Engineer: The target is a hemerythrin family protein from Aliamphritea.
Target sequence: MEKTSDLIWQDTQHQELFRLIDKIKEDGVEADIFVRLYDYAEHHFSLEEAYMRESGYPDIESHIAAHNKFRQELTNMVTQHHDYDEVLRESLATFLSEWLKRHIWGVDKQFEAYILSSDIK
Starting antibody, H: and L: chains, each numbered sequentially: VH: EVQLVESGGGLVQPGGSLRLSCAASGFTLRYYFIHWVRQAPGKGLEWVARILAKFRITNYADSVKGRFTISADTSKNTAYLQMNSLRAEDTAVYYCARSLLPFGSGYLAYWGQGTLVTVSS VL: DIQMTQSPSSLSASVGDRVTITCRASQDIDSYLAWYQQKPGKAPKLLIYSAFILQSGVPSRFSGSGSGTDFTLTISSLQPEDFATYYCQQSFETPLTFGQGTKVEIK

Predicted complex (target, then binder):
Amino acid sequence: MEKTSDLIWQDTQHQELFRLIDKIKEDGVEADIFVRLYDYAEHHFSLEEAYMRESGYPDIESHIAAHNKFRQELTNMVTQHHDYDEVLRESLATFLSEWLKRHIWGVDKQFEAYILSSDIK
Amino acid sequence: EVQLVESGGGLVQPGGSLRLSCAASGFTLRYYFIHWVRQAPGKGLEWVARILAKFRITNYADSVKGRFTISADTSKNTAYLQMNSLRAEDTAVYYCARSLLPFGSGYLAYWGQGTLVTVSS
Amino acid sequence: DIQMTQSPSSLSASVGDRVTITCRASQDIDSYLAWYQQKPGKAPKLLIYSAFILQSGVPSRFSGSGSGTDFTLTISSLQPEDFATYYCQQSFETPLTFGQGTKVEIK
Repeated sequence: MEKTSDLIWQDTQHQELFRLIDKIKEDGVEADIFVRLYDYAEHHFSLEEAYMRESGYPDIESHIAAHNKFRQELTNMVTQHHDYDEVLRESLATFLSEWLKRHIWGVDKQFEAYILSSDIK
Repeated sequence: EVQLVESGGGLVQPGGSLRLSCAASGFTLRYYFIHWVRQAPGKGLEWVARILAKFRITNYADSVKGRFTISADTSKNTAYLQMNSLRAEDTAVYYCARSLLPFGSGYLAYWGQGTLVTVSS
Repeated sequence: DIQMTQSPSSLSASVGDRVTITCRASQDIDSYLAWYQQKPGKAPKLLIYSAFILQSGVPSRFSGSGSGTDFTLTISSLQPEDFATYYCQQSFETPLTFGQGTKVEIK
């Protein structure tokens, strides 16, 4: 996967998220992979939000709102589907991939620019 | 209000069996990891098992694997711990706990008050 | 399995003291760490998750730090209600494991 951020930790976490998303589509993969992805996404969001607070990022509320909308949409998708089957796995992988790309090249890029332009480093 | 109430503890002889219940209210149990954590008298906390009913995911500590079975009845919003081949070292207060977030695996945000299991001849 | 080692096992402190408890994981667990407070006869209470995020309703005198293998819980100004046993717990992988506990007692 091409580099997504000049912040090393952020790029590393984006790469891991895409790797886990790709694994969801593999045949024979158990629901445990979704749980690992979910935990990692929450870990990623928590670290971003904490860093935004420490750095005084002015657009933190809109970024948190984007994370919350993701949580809601993901929860709705999973709760409305009966089984962890191929249909759900393909739907999850598509949703997660498209959402993550939009998030990375949108609000995460705005935060990256703020940090790189500030005294925080 | 999120609540967890354990029941089913008591005195049992070595080699015996006991079933613990964890009645949940204020949330839909199916979508959260429910954990059992035990604490022997005067000792620390030991994680025992967890279940995510939506995806039928279960995990066990090595010390109880093969002897304990975690399950859930989502129609009763209740989790269970079936304990077989009980040993004296299983003597503990048993807590059930719910994860912080739906589908999130490891942070135990809500706890019951515990039920005592005593394994003694 | 990931072993969690807390230091110290116990400490004595006075109201108003700054208290620091450390927790070491036997392998890199990133920031997948929680801190719990437990008072005698009560269930544990989640204080901090993701190593540094304060759980709702927890006083701001509690803070957490660290990543990788070394973690710290700090109470900036100890209050009478903070005398308890504190546990760290890794959530990186199953089996979930706790530190052995740190008892904070009145001096």
Every contact and every effect on binding discussed here is computed by structure prediction; none has been measured in a laboratory.

Engineer: The first step is H:S105->L/L:D30->G/L:Y32->N. H:S105 hydrogen-bonds to the target's D39 through both backbone and side chain, L:D30 bonds to and packs against its H43, and L:Y32 packs on H43 too. What happens to binding strength?

Analyst: Predicted binding strength decreases sharply, so the start remains the best design so far. The model no longer settles on a reliable placement for the changed residues. Together the changes remove polar groups facing D39 and H43 and an aromatic ring, which probably hurts, but the step can't say which loss matters most.

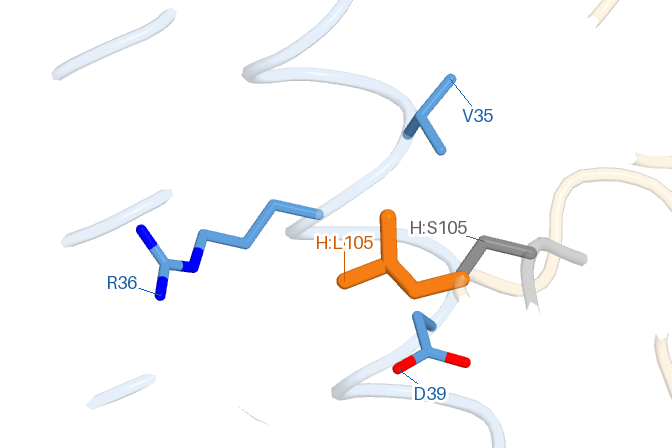
Close-up of H:S105->L, with the old side chain in gray, the new one in orange and the target's V35, R36 and D39 in blue. In every panel, a dashed line is a polar contact in that particular model; the discussion ignores those that don't recur across predictions.

Engineer: Next, H:F55->Y/L:D30->Y/L:F52->I. H:F55 packs against the target's A31, F34, V78 and Y84; L:D30 holds H43; L:F52 covers L47 and A50. Is the interaction likely to be reinforced?

Analyst: No, it is likely undermined, and by a large margin in the prediction. None of the three changes is carried forward. The new side chains have no dependable position. One plausible factor is tyrosine's added hydroxyl in H:F55's largely greasy surroundings, though the loss of L:D30's charge could matter as much.

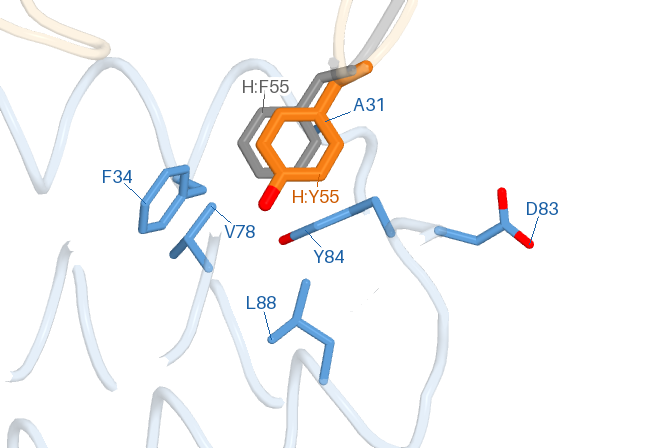
Close-up of H:F55->Y beside the target's A31, F34, V78, D83, Y84 and L88.

Engineer: Now H:A53->P/H:L101->S/L:Y32->W. H:A53 has no steady contact, H:L101 packs on the target's E42, and L:Y32 on H43. Does this variant bind more tightly than the best design so far?

Analyst: No, predicted binding is essentially unchanged, and the start stays in place. L:W32 spreads over D39, Y40 and H43, L:S50 gains a hydrogen bond to H43, and L:I53 reaches L47. Against that, L:D30 lets go of H43, and H:S101 only grazes Y38 and E42. H:P53 still touches nothing steadily. Gains and losses may simply offset each other.

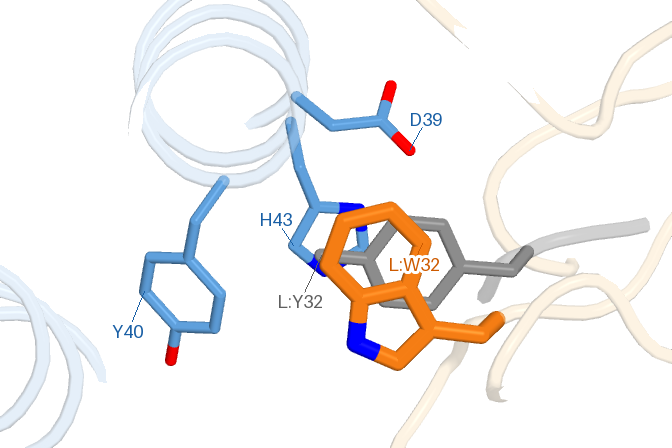
Close-up of L:Y32->W beside the target's D39, Y40 and H43.

Engineer: A single change: H:F33->R. The phenylalanine packs on the target's V35. Would you expect this to destabilise the complex?

Analyst: Yes, the complex is likely destabilised, so H:F33 stays. The arginine finds no trustworthy placement in the model. The likely reason is that a charged side chain is a poor replacement for a greasy ring against valine.

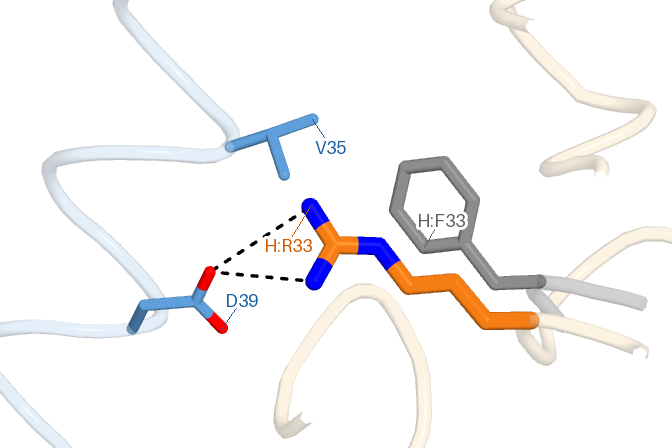
Close-up of H:F33->R beside the target's V35 and D39.

Engineer: Another single change, L:F52->V. The phenylalanine packs on the target's L47 and A50. What is the impact on binding strength?

Analyst: Predicted binding strength is about the same, and the change isn't kept. L:V52 is smaller and makes no steady contact, yet the prediction registers no clear cost. The contacts don't explain why.

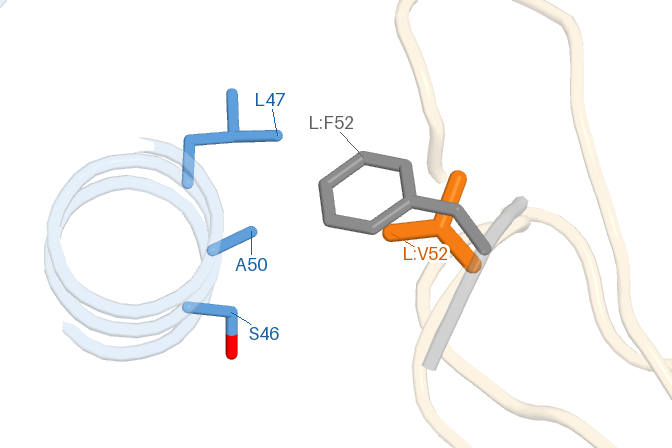
Close-up of L:F52->V beside the target's S46, L47 and A50.

Engineer: Then H:F33->L/H:R56->Y/L:I53->L. H:F33 packs on the target's V35, H:R56 just brushes D83, and L:I53 sits on S46. Is the interaction likely to be reinforced?

Analyst: No, the prediction leaves it roughly as is, and the start is still the best design so far. H:L33 keeps V35 and L:L53 keeps S46, presumably because leucine is also greasy. H:Y56 has no steady contact. Elsewhere, H:L52 gains F34, and H:F55 trades A31 for D83 and L88. H:P102 loses its backbone bond to Y38, and H:S105 its side-chain bond to D39.

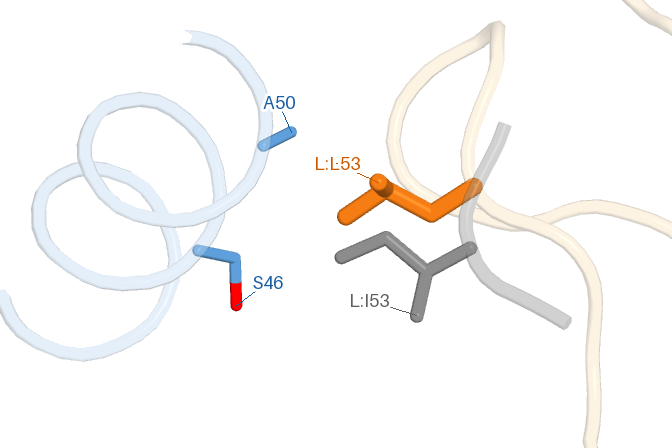
Close-up of L:I53->L beside the target's S46 and A50.

Engineer: Next comes H:F33->T/H:L52->P/H:S105->T. H:F33 packs on the target's V35, H:L52 only skims it, and H:S105 bonds to D39. Does this bind more tightly than the best design so far?

Analyst: No; predicted binding is far weaker, and nothing carries over. The model gives no dependable view of the new contacts. Threonine is smaller and more polar than phenylalanine, which probably suits V35 less well, but the proline or the change at H:S105 could be equally to blame.

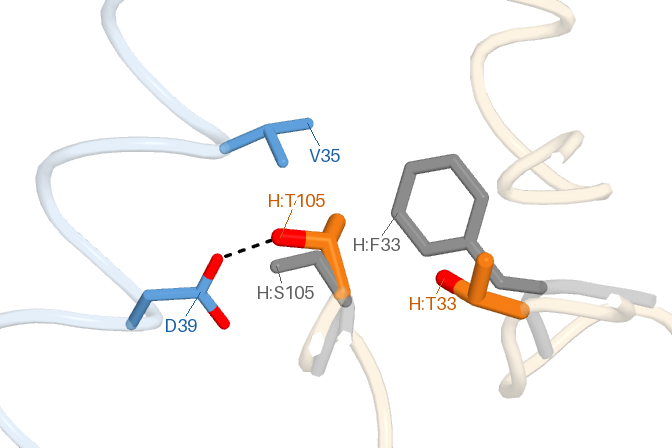
Close-up of H:S105->T and H:F33->T beside the target's V35 and D39.

Engineer: Now L:Y32->F alone. The tyrosine packs on the target's H43. Would losing its hydroxyl destabilise the complex?

Analyst: No, the complex is likely stabilised, and L:F32 enters the best design so far. The ring now packs on D39, Y40 and H43, while L:D30 adds a hydrogen bond to Y40. A plausible reading is that this spot rewards an aromatic ring and doesn't need the hydroxyl.

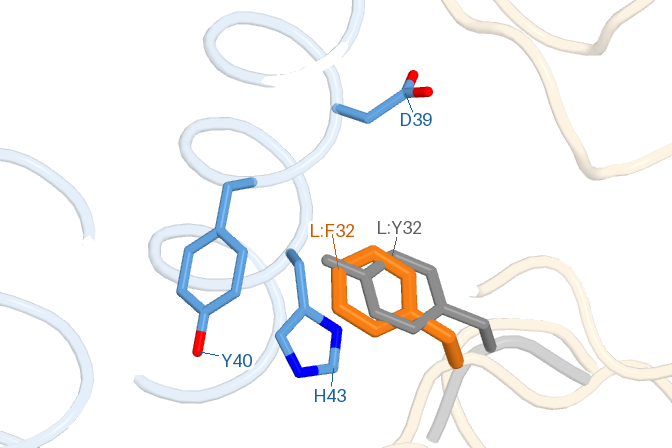
Close-up of L:Y32->F beside the target's D39, Y40 and H43.

Engineer: Building on that, H:I57->H/H:Y107->N/L:F32->H. H:I57 packs on the target's A31, D32 and V35, H:Y107 grazes H43, and L:F32 covers D39, Y40 and H43. What is the impact on binding strength?

Analyst: Predicted binding strength drops steeply, so all three original residues stay. No reliable placement emerges for the replacements. Histidine is more polar than either residue it replaces here, which may weaken the greasy packing, but the three effects can't be separated.

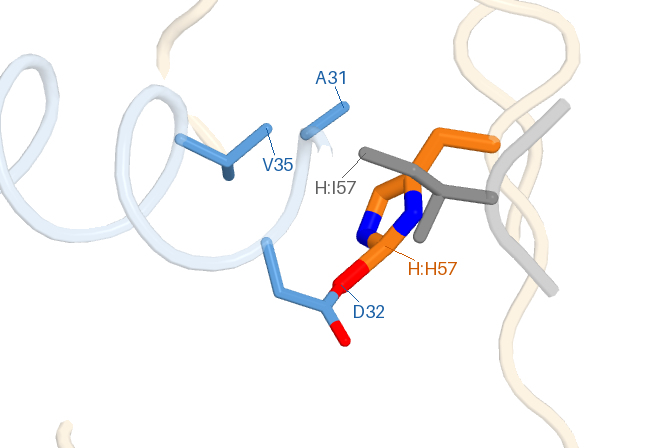
Close-up of H:I57->H beside the target's A31, D32 and V35.

Engineer: Three leucines next: L:F32->L/L:F52->L/L:I53->L. L:F32 packs on the target's D39, Y40 and H43, L:F52 on L47 and A50, and L:I53 on S46. Is the interaction likely to be reinforced?

Analyst: No, it is likely undermined, and the best design so far keeps its residues. L:L32 holds only H43, L:L52 barely meets L47, and L:L53 still packs on S46. L:D30 also loses its bond to Y40. The missing aromatic ring at L:32 is a reasonable suspect, though not an isolated one.

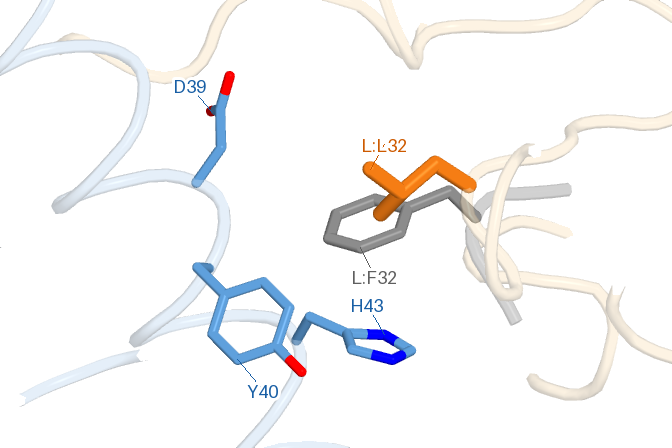
Close-up of L:F32->L beside the target's D39, Y40 and H43.

Engineer: Then H:I57->T/H:Y107->E/L:I53->T. H:I57 packs on the target's A31, D32 and V35, H:Y107 lightly touches H43, and L:I53 packs on S46. Does this variant bind more tightly?

Analyst: No; binding is predicted to be much weaker, and the changes are dropped. The altered contacts can't be read with confidence. Threonine offers less greasy surface than isoleucine to A31 and V35, a possible contributor alongside the new charge at H:107.

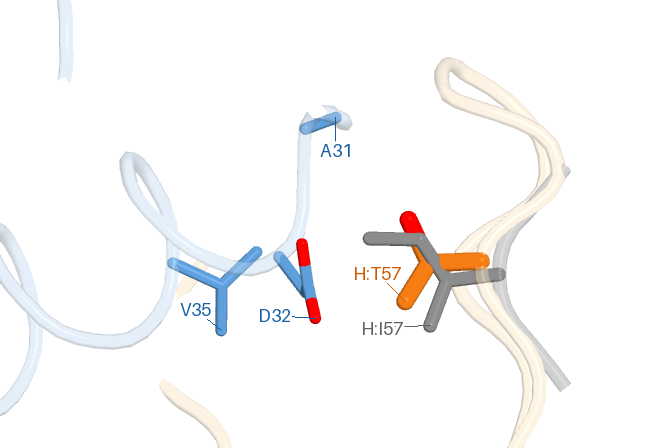
Close-up of H:I57->T beside the target's A31, D32 and V35.

Engineer: On the light chain, L:S31->R/L:F32->R/L:I53->Y. L:S31 skims the target's H43, L:F32 packs on D39, Y40 and H43, and L:I53 on S46. Would you expect this to destabilise the complex?

Analyst: Yes, the complex is likely destabilised, and severely. The best design so far is unchanged. The model can't place these side chains reliably. Two adjacent positive charges replace a small residue and an aromatic ring, which probably disrupts the packing, though the bulkier L:Y53 may contribute.

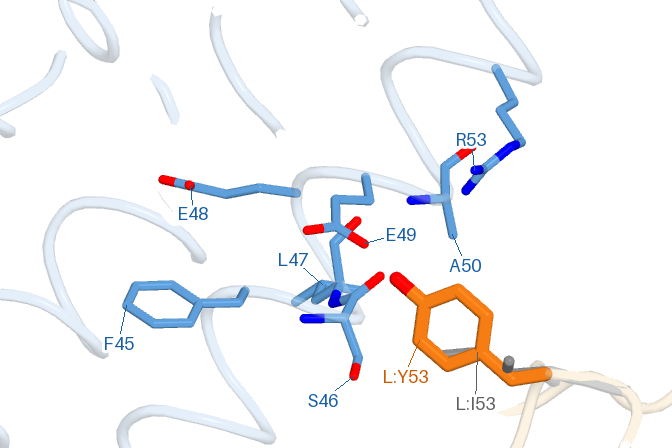
Close-up of L:I53->Y, laid onto the earlier design's pose, beside the target's F45, S46, L47, E48, E49, A50 and R53.

Engineer: A single change again, H:G104->D. The glycine lightly touches the target's Y38 and D39. What is the impact on binding strength?

Analyst: Predicted binding strength falls heavily, so the glycine stays. The aspartate has no dependable placement. It brings a negative charge close to the target's own acidic D39, so repulsion is a likely reason.

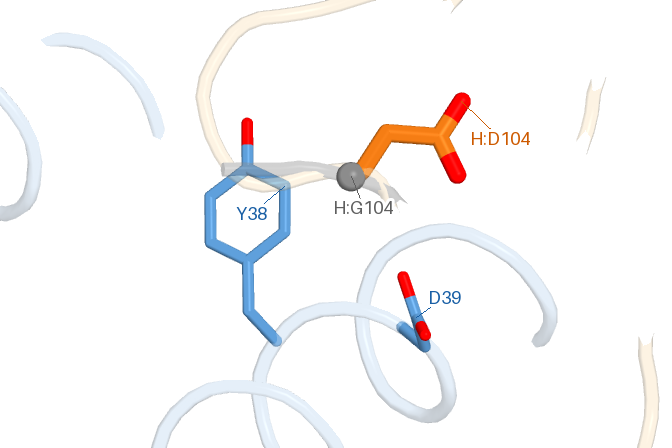
Close-up of H:G104->D beside the target's Y38 and D39.

Engineer: Now H:K54->F/H:F103->I/H:G106->S. H:K54 packs on the target's V78 and its side chain bonds to the backbone of H81 and H82. H:F103 packs on F34, Y38, T75, V78 and T79; H:G106 has no steady contact. Is the interaction likely to be reinforced?

Analyst: Yes, likely reinforced, and all three changes join the best design so far. H:F54 packs on V78, D83, Y84 and L88. H:I103 keeps Y38 and V78, and H:S106 grazes D39. H:R30 gains a salt bridge with D83 and a bond to the backbone of H82, while H:Y31 adds V78. The extra aromatic surface at H:54 probably helps, but the step doesn't isolate it.

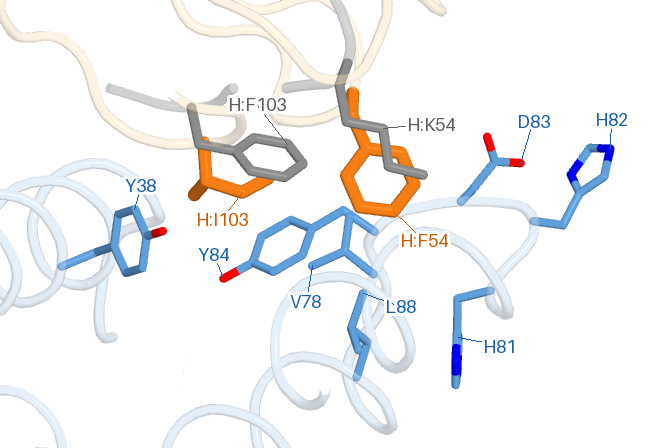
Close-up of H:F103->I and H:K54->F beside the target's Y38, V78, H81, H82, D83, Y84 and L88.

Engineer: From there, H:Y31->V/L:F32->T/L:F92->Q. H:Y31 packs on the target's V78 and T79, L:F32 on Y40 and H43, and the backbone of L:F92 bonds to R36. Does this bind more tightly than the best design so far?

Analyst: No; predicted binding is weaker, and none of it is kept. H:V31 holds V78 and T79, but L:T32 only brushes H43 and L:Q92 has no steady contact. L:D30 loses its bonds to Y40 and H43. H:R30 swaps its D83 salt bridge for bonds to the backbone of T79 and H81, and H:P102 gains T75. Losing the ring at L:32 may be part of the cost.

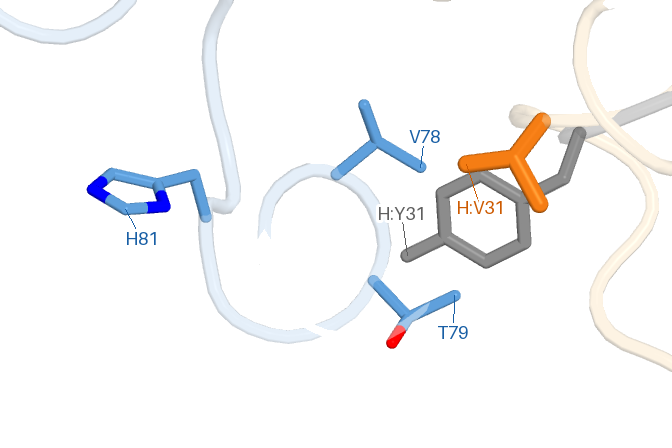
Close-up of H:Y31->V beside the target's V78, T79 and H81.

Engineer: Next, H:L101->N/L:S50->T/L:I53->T. H:L101 packs on the target's E42, L:S50 skims H43, S46 and L47, and L:I53 packs on S46. Would you expect this to destabilise the complex?

Analyst: No, the complex is likely stabilised, and these changes become part of the best design so far. H:N101 packs on Y38 instead of E42, L:T50 packs on S46, and L:T53 just touches it. H:R30 and H:F54 both gain packing on H82, and H:Y31 bonds to the backbone of H81. Swapping a greasy side chain near E42 for a polar one may help, but credit belongs to the set.

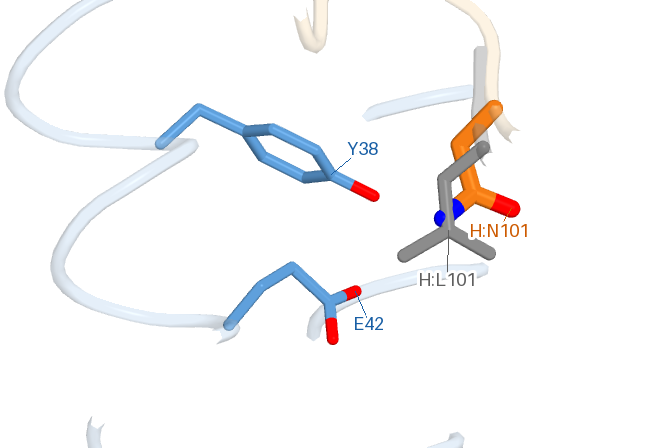
Close-up of H:L101->N beside the target's Y38 and E42.

Engineer: Which design stands at the end, and what does it carry?

Analyst: The design from that step is the overall best, predicted to bind far better than the start, with moderate confidence in its interface. It carries L:Y32->F, H:K54->F/H:F103->I/H:G106->S and H:L101->N/L:S50->T/L:I53->T.
Final design: VH: EVQLVESGGGLVQPGGSLRLSCAASGFTLRYYFIHWVRQAPGKGLEWVARILAFFRITNYADSVKGRFTISADTSKNTAYLQMNSLRAEDTAVYYCARSLNPIGSSYLAYWGQGTLVTVSS VL: DIQMTQSPSSLSASVGDRVTITCRASQDIDSFLAWYQQKPGKAPKLLIYTAFTLQSGVPSRFSGSGSGTDFTLTISSLQPEDFATYYCQQSFETPLTFGQGTKVEIK

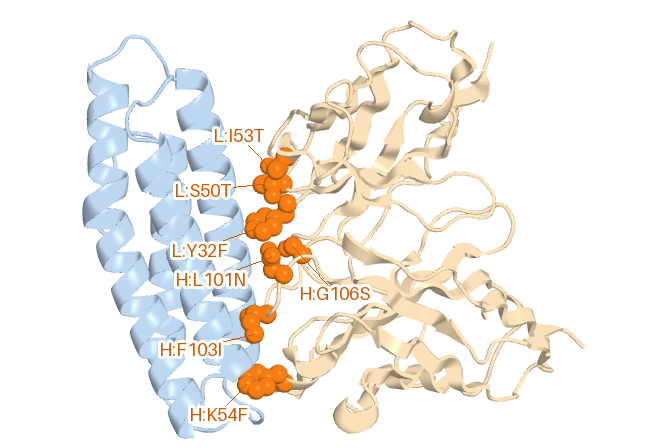
The whole final complex, with the target in pale blue, the binder in pale orange and the side chains that differ from the start as orange spheres.

Engineer: So what does this target want from a binder?

Analyst: The predictions favor a greasy heavy-chain surface. H:33 faces V35 and wants a hydrophobic side chain: arginine alone costs binding, while leucine appears in a neutral step. H:F54 and H:F55 offer aromatic surface to the patch around V78, Y84 and L88, and H:I57 covers A31. Polar swaps at H:55 and H:57 appear only in losing combinations, so their individual costs are unproven. H:103 accepts isoleucine within a winning set.

Near D39, keep H:G104 and avoid added negative charge. H:S105 is worth keeping for its bonds to D39, though losing the side-chain bond once coincides with no clear penalty.

On the light chain, L:32 wants an aromatic ring against Y40 and H43. Phenylalanine is the clearest single gain, tryptophan appears in a neutral step, and every non-aromatic replacement sits in a losing one. L:D30 can bond to both Y40 and H43, but its own worth is never isolated. The edge near S46 and L47 looks more forgiving: L:F52->V alone changes little, and L:53 takes leucine or threonine in some combinations. Effort is better spent on the heavy-chain patch and L:32 than there.